# A nanobody against a NeuD-family sugar O-acyltransferase from Algoriella

Target sequence: MKRIAIIGSGLLSQQYVHHIHTDTDDKVIGYYDDFKQKGEIINDLQILGKITDILNDFKKNIFDVILIGVGYQHTNFASKLYDELHIDIPFYTFIHSTCIVDKTAIIKAGVVIYPGCIIDQQVIIEENVTINPGVMVGHNTVIGKHSFVAGSAAFAGYVTIGEKCFIGLNVTFVDNIKLSEEVNLAAGAVAIKNLLEPGWYVGNPAKLLKKEL

Starting nanobody: QVQLQESGGGLVQAGGSLRLSCAASGRTSDILRMGWFRQAPGKEREFVATVYSVIDVNVYADFVKGRFTLSRDNAKNMVYLQMNSLKPEDTAVYYCGAYTPGRRRGTSGTPDYWGQGTQVTVSS

Computed backbone of the complex, before any changes:
Amino acid sequence: MKRIAIIGSGLLSQQYVHHIHTDTDDKVIGYYDDFKQKGEIINDLQILGKITDILNDFKKNIFDVILIGVGYQHTNFASKLYDELHIDIPFYTFIHSTCIVDKTAIIKAGVVIYPGCIIDQQVIIEENVTINPGVMVGHNTVIGKHSFVAGSAAFAGYVTIGEKCFIGLNVTFVDNIKLSEEVNLAAGAVAIKNLLEPGWYVGNPAKLLKKEL
Amino acid sequence: QVQLQESGGGLVQAGGSLRLSCAASGRTSDILRMGWFRQAPGKEREFVATVYSVIDVNVYADFVKGRFTLSRDNAKNMVYLQMNSLKPEDTAVYYCGAYTPGRRRGTSGTPDYWGQGTQVTVSS
Repeated sequence: MKRIAIIGSGLLSQQYVHHIHTDTDDKVIGYYDDFKQKGEIINDLQILGKITDILNDFKKNIFDVILIGVGYQHTNFASKLYDELHIDIPFYTFIHSTCIVDKTAIIKAGVVIYPGCIIDQQVIIEENVTINPGVMVGHNTVIGKHSFVAGSAAFAGYVTIGEKCFIGLNVTFVDNIKLSEEVNLAAGAVAIKNLLEPGWYVGNPAKLLKKEL
Repeated sequence: QVQLQESGGGLVQAGGSLRLSCAASGRTSDILRMGWFRQAPGKEREFVATVYSVIDVNVYADFVKGRFTLSRDNAKNMVYLQMNSLKPEDTAVYYCGAYTPGRRRGTSGTPDYWGQGTQVTVSS
């Protein structure tokens, strides 16, 4: 049994609480949130304090592990927060029991994998990655650190996703696709070639969305 | 690349005060922590104090808590160490260190970048 503190108390954090408590014997004991009062009750759990309290509370054995519940709209803050704290504090990894995870897959710290995902052989899921429901990750695929994968996305084999990418709902990758860091794919996009420039891509085939001048 | 430059060292009487400064330049937006270490003659370099930039917390070694205070000026990329009630045992070369992304849990507490150091000498 692990005692978990979640950073952030919004809807993403509350979804994590639901899945952890219904799927495991681990316990979320509360949230850290700079915009709430200590002791305030959110979703039947208390606000433990502000993010400045996390290090001292860990030393006092208030919790065993932490998890970031700040949504993908705050990727720069969330990535820096993880990078600063993970040296000192262990991060929780949650994999829903309905997922099929090949024993050769490597899943790093701070990862959340929602219900109904398939993680095939030789897959690497880097730190602080969130994978939403119904995602299929084909063999030898790498999902880079701090990336977010929305529901029903599908990765064929040998796909490499860079750091801090956003993969939208129902996005499809053919095999042998590489994405650089900070590539964002809108819902329903189909990647058929490498996407090597940071930015937003839309459509089938996925194309870089350019600013009008 | 991050470059660090210390200043403010010198000779002081026991019970006196010094203020050390560390200026960071280069890719300073990548800095997660900045802090101070010291090395006395014949001893290993030891942690003194650090600031966690993202969560905005200062952490001090037990032997200097209450005597030394960290502060920072983010606009100037400066970190300061105010050292009060100095003792002869505080005599050392003081190094500024910076941590950047990519470190793994279980690695040593050694910064990724160091300054050249500044000598602090406390006479009895």

The site on this acyltransferase is largely helical. It combines nonpolar residues (I51, L55, F77, L81, L85, I87) with the acids D83, E84 and D88. The starting nanobody rests its CDR2 loop on the nonpolar surface and hydrogen-bonds to target E84, while CDR1 forms a salt bridge with target D88 and CDR3 lies along target H86 to P90.

None of these binders has been made or assayed, so all structures and outcomes are computed. Residues are numbered sequentially along each chain, without an antibody scheme. Every mutation is in the binder, and each mutant is compared with the working design, the best one so far.

## Mutant 1

Changing S to V at position 53 and R to F at position 103 gives a mutant that ranks better and becomes the working design. Position 53 keeps its backbone hydrogen bond to target E84. Position 103 lets go of target H86 and I87, while binder Y99 settles against I87. These contacts do not show which mutation helps.

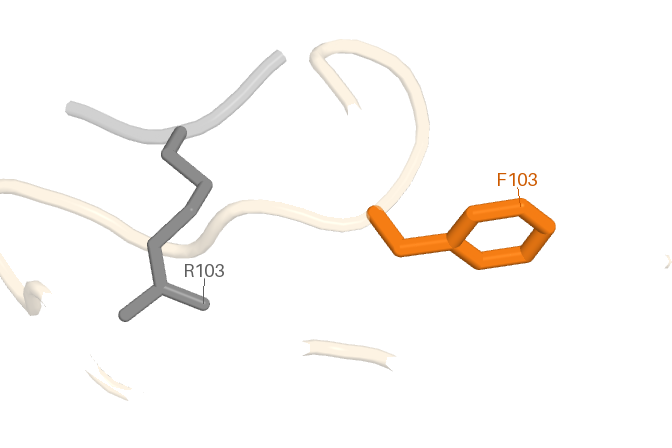
R to F at position 103, with the old binder overlaid on the new pose, the old side chain gray and the new orange; target residues, blue in close-ups, are too distant to appear. The close-ups each come from a single predicted structure, whose polar contacts are dashed; only those that persist from model to model count as bonds in the text.

## Mutant 2

With V to Y at position 53 and I to W at position 55, the nanobody ranks far worse. Binder I55 lies against target I51 and L85 in the working design, but the mutant cannot be placed reliably. Two large rings may be more than this part of the interface can hold.

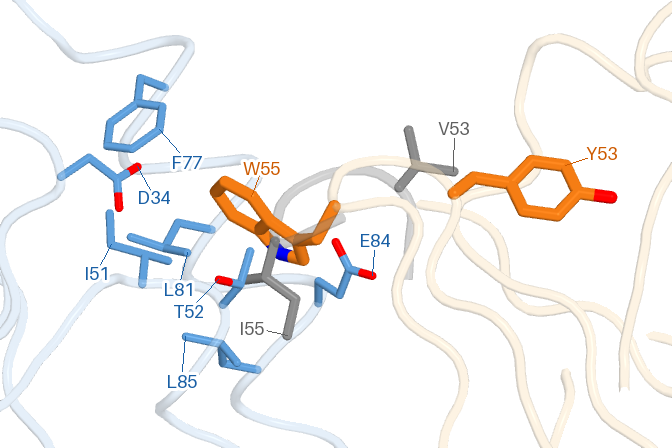
V to Y at position 53 and I to W at position 55, with target I51, L81, E84 and L85.

## Mutant 3

Y to N at position 99 and T to Y at position 107 leave the ranking about level and are not kept. Position 99 loses its hydrogen bond to the target D83 backbone, and both positions leave target I87. Binder F103 moves onto I87, which may compensate.

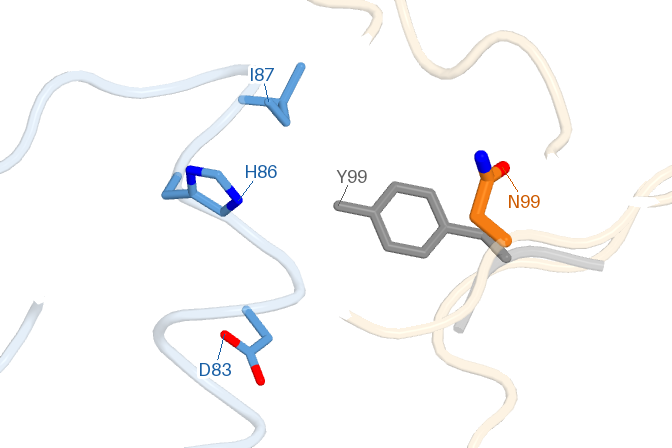
Y to N at position 99, with target D83, H86 and I87.

## Mutant 4

The mutant with G to R at position 106 is predicted to bind more tightly and is carried forward. Glycine makes no lasting contact, whereas arginine lies against target I87, which binder Y99 vacates. Its long hydrocarbon stem probably covers the isoleucine, and its charge may suit the acidic surroundings.

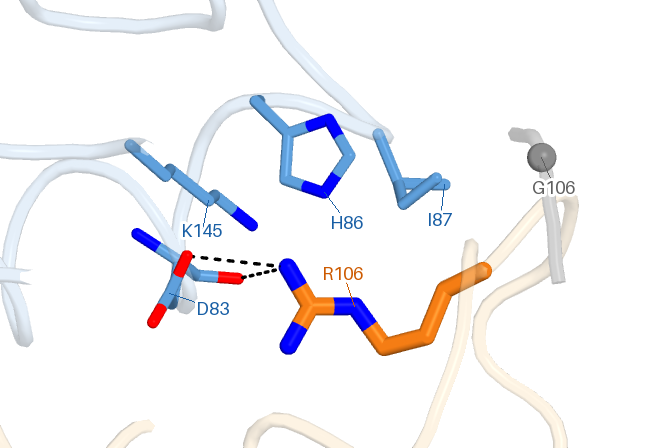
G to R at position 106, with target D83, H86, I87 and K145.

## Mutant 5

Together, V to K at position 53 and P to A at position 101 outperform the working design in silico, and both are adopted. The backbone bond from position 53 to target E84 persists, while position 101 loosens its contact with target D83. Lysine may benefit from the nearby acids, but no salt bridge appears and neither mutation is tested alone.

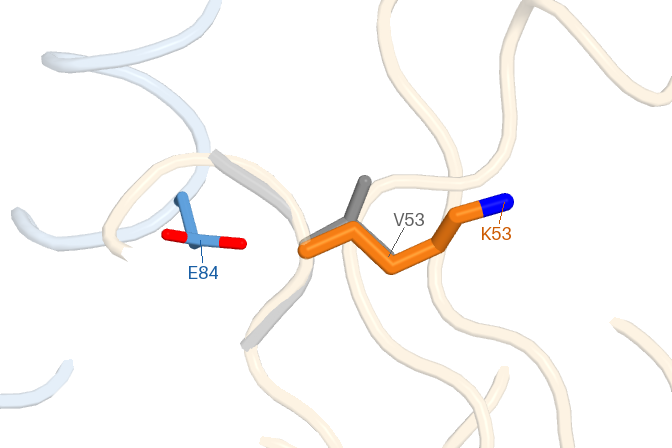
V to K at position 53, with target E84.

## Mutant 6

V to Y at position 54 with R to K at position 105 makes binding far less likely, by the model. Valine nestles against target F77 and L81; tyrosine loses both, though its backbone still bonds to target E84. Binder K105 only grazes target H86. A poor fit of the larger ring is a plausible cause.

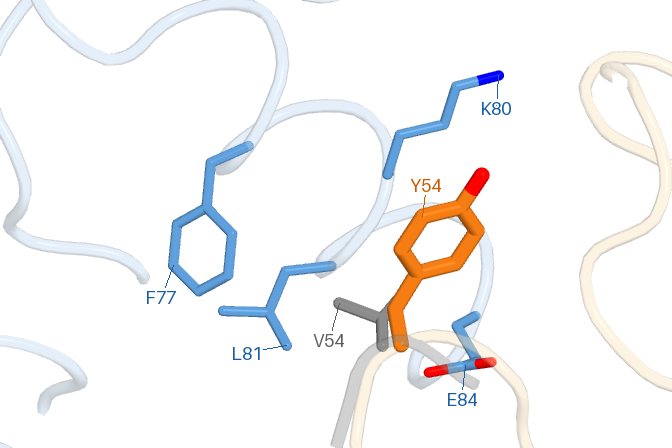
V to Y at position 54, with target F77, K80, L81 and E84.

## Mutant 7

After K to R at position 53 and V to T at position 57, predicted binding is essentially unchanged, and the working design stands. Arginine preserves both the positive charge and the backbone bond to target E84. Threonine touches target T52 more lightly than valine, at no evident cost.

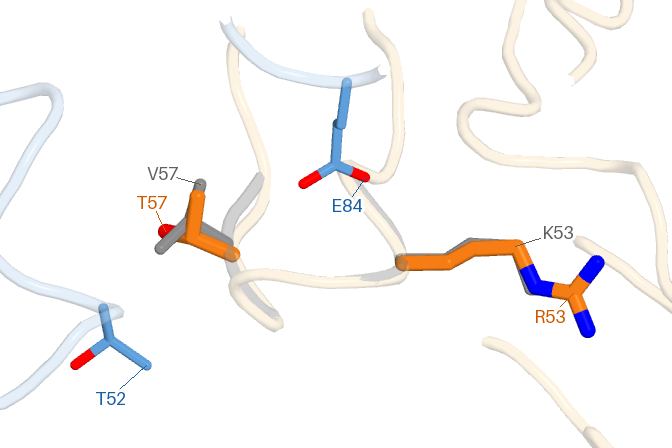
K to R at position 53 and V to T at position 57, with target T52 and E84.

## Mutant 8

Combining L to T at position 32 with R to I at position 106 underperforms badly in silico. Leucine spans target K80, D83 and E84, but the shorter threonine reaches only E84. Position 106 also comes away from target I87. Either loss could contribute.

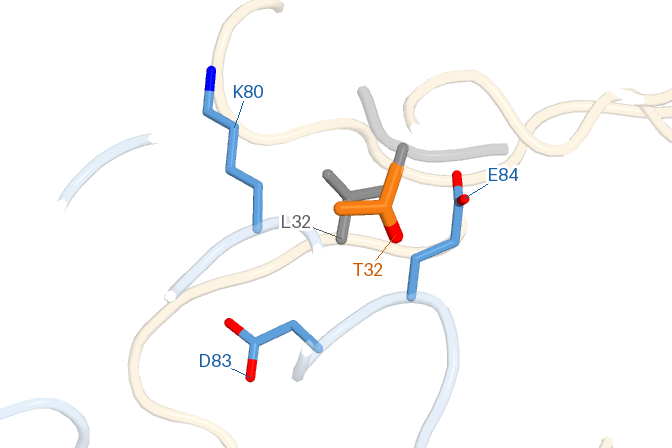
L to T at position 32, with target K80, D83 and E84.

## Mutant 9

On its own, Y to R at position 99 ranks far worse. Arginine gives up the hydrogen bond to the target D83 backbone and merely brushes H86 and I87, while binder Y52 leaves target L85. Mutant 3 loses the same bond without penalty, so the trouble may lie in accommodating arginine's length or charge.

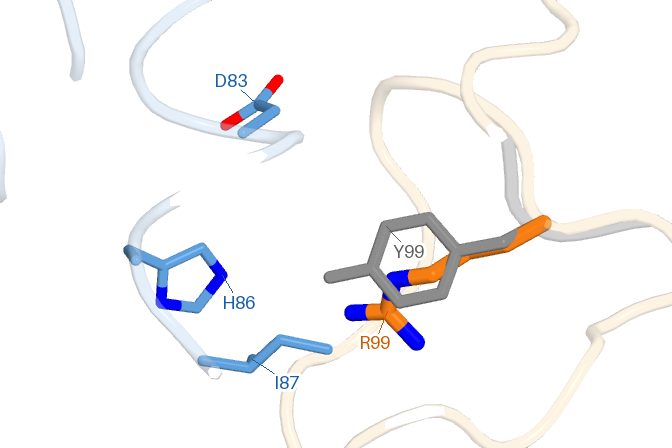
Y to R at position 99, with target D83, H86 and I87.

## Mutant 10

D to S at position 56 makes little difference to the ranking and is not adopted. Both side chains only skim target T52, suggesting that this position and its charge contribute little.

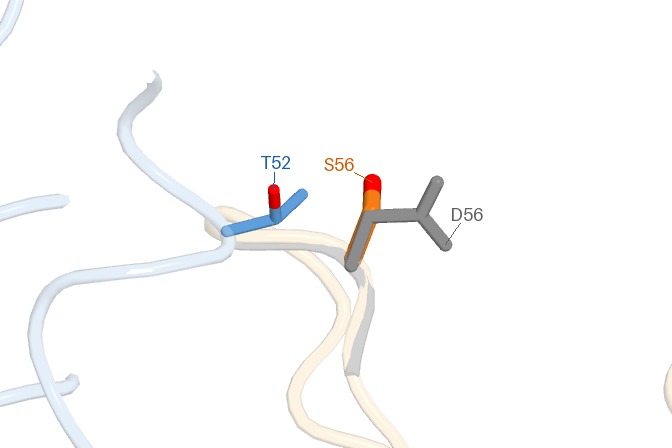
D to S at position 56, with target T52.

## Mutant 11

With R to K at position 33, the nanobody is predicted to bind much more weakly. Lysine retains the salt bridge to target D88 but loses the hydrogen bond to the target E84 backbone. Bonds from binder S29 and Y99 disappear too. Charge alone seems insufficient: arginine's branched guanidinium group can engage two partners more readily than lysine's single amine.

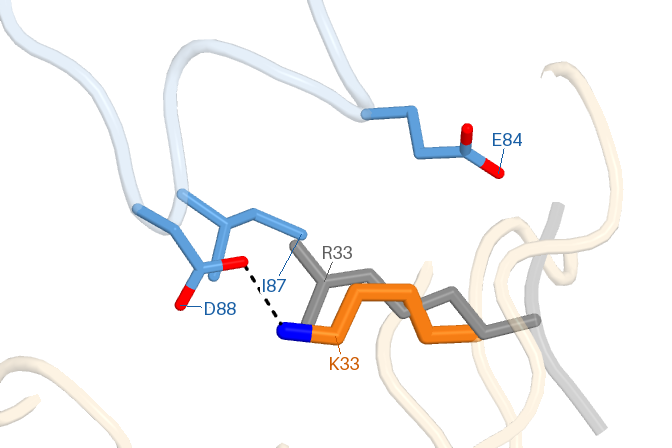
R to K at position 33, with target E84, I87 and D88.

## Mutant 12

The model finds the nanobody with L to F at position 32 far less likely to bind. The ring stays on target D83 and E84 but misses K80, and binder Y52 and Y99 lose their respective contacts with target L85 and the D83 backbone. The bulkier, flatter side chain probably shifts how the binder sits.

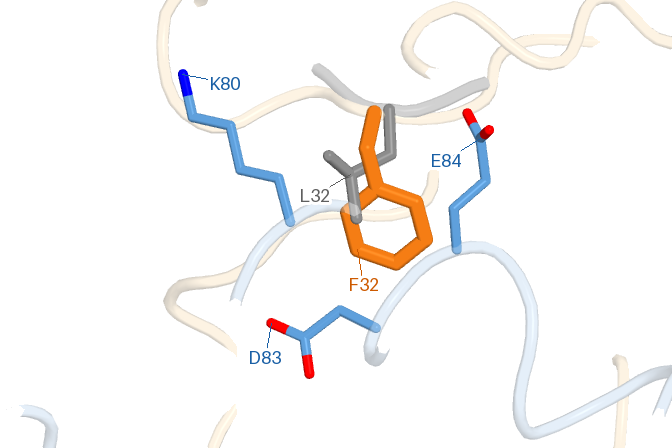
L to F at position 32, with target K80, D83 and E84.

## Mutant 13

S to F at position 29 plus R to P at position 106 ranks far worse. Position 29 loses its backbone hydrogen bond to target K80, and proline hardly reaches target I87. Proline may also constrain CDR3, but the two mutations' effects cannot be separated.

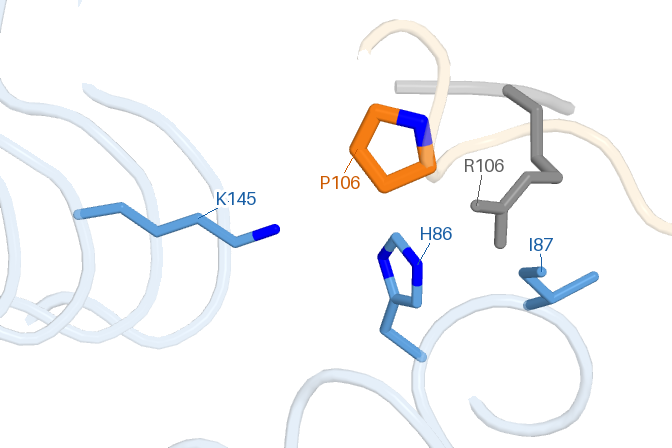
R to P at position 106, with target H86, I87 and K145.

## Mutant 14

S to D at position 29 performs about as well in silico, and serine stays. The hydrogen bond to target K80 survives, presumably because it uses the binder's backbone, which another small polar side chain can leave in place.

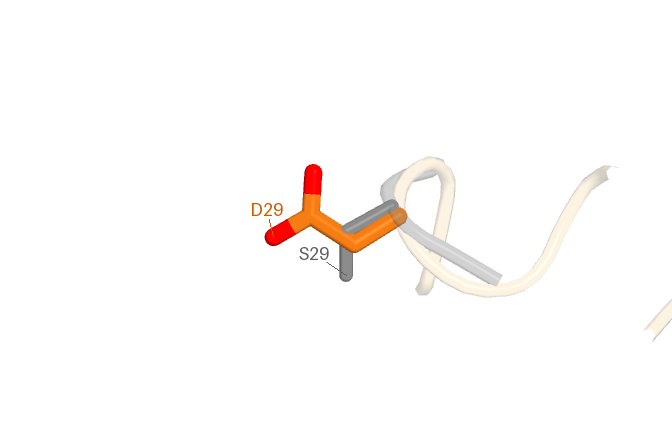
S to D at position 29, with no target residue near enough to draw.

## Mutant 15

For I to S at position 55 with S to F at position 108, predicted binding is much weaker. Serine adds a hydrogen bond to target E84 but abandons target I51, L55 and L85. Neither that bond nor the closer contact of binder F108 with target I87 appears to repay the lost nonpolar burial.

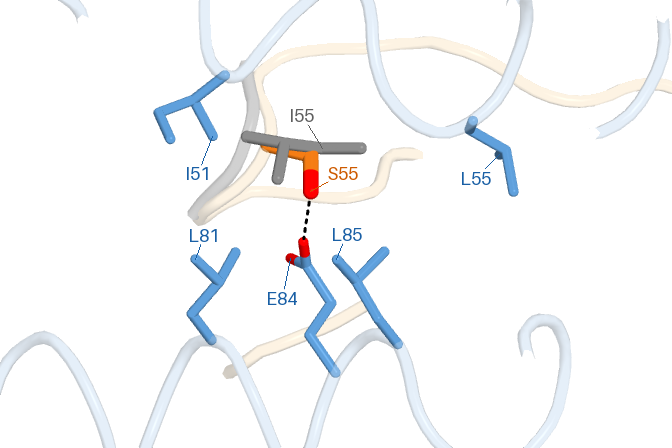
I to S at position 55, with target I51, L55, L81, E84 and L85.

## Mutant 16

L to Y at position 32 with G to T at position 109 underperforms by a wide margin in silico. Position 109 remains at the fringe of target I87. Tyrosine, like phenylalanine, loses target K80, and the hydrogen bonds from binder S29 and Y99 vanish. The resemblance to mutant 12 points to the ring as the likelier cause.

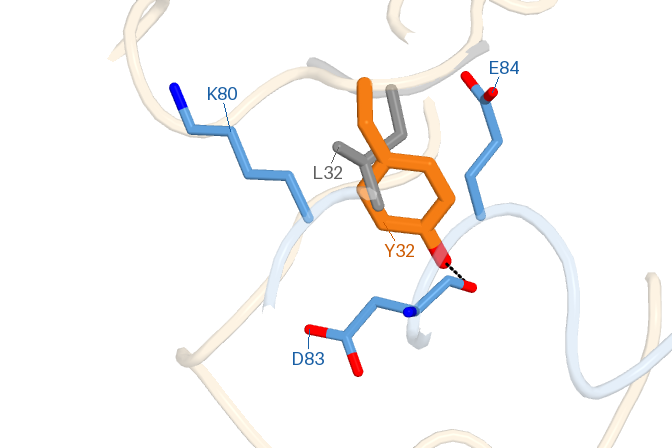
L to Y at position 32, with target K80, D83 and E84.

## What the target wants

The best design is mutant 5, which ranks far better than the start and has a confidently predicted interface. It carries S to K at position 53, P to A at position 101, R to F at position 103 and G to R at position 106.

Final nanobody: QVQLQESGGGLVQAGGSLRLSCAASGRTSDILRMGWFRQAPGKEREFVATVYKVIDVNVYADFVKGRFTLSRDNAKNMVYLQMNSLKPEDTAVYYCGAYTAGFRRRTSGTPDYWGQGTQVTVSS

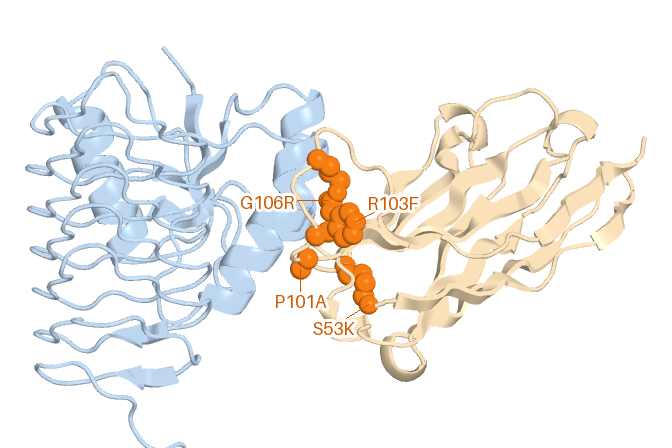
The final complex, with the target pale blue, the binder pale orange and side chains that differ from the start as orange spheres.

The predictions favor branched aliphatic side chains over the target's nonpolar surface: binder V54 against target F77 and L81, and binder I55 against target I51, L55 and L85. The backbone of binder positions 53 to 55 holds target E84, and binder Y52, never varied, hydrogen-bonds to target D88. In CDR1, they favor leucine at 32 to span target K80, D83 and E84, arginine at 33 to link target D88 with the E84 backbone, and a small polar residue at 29.

Arginine at binder position 106, lying on target I87, is the only predicted gain traced to a single mutation. Either lysine or arginine suits position 53, and positions 56 and 57 tolerate the small polar replacements tried.

The model argues directly against phenylalanine at 32, lysine at 33 and arginine at 99, so positive charge needs the appropriate shape and place even at this acidic site. With less certainty, because the mutations come in pairs, it also disfavors large rings at 53 to 55, serine at 55, and threonine or tyrosine at 32.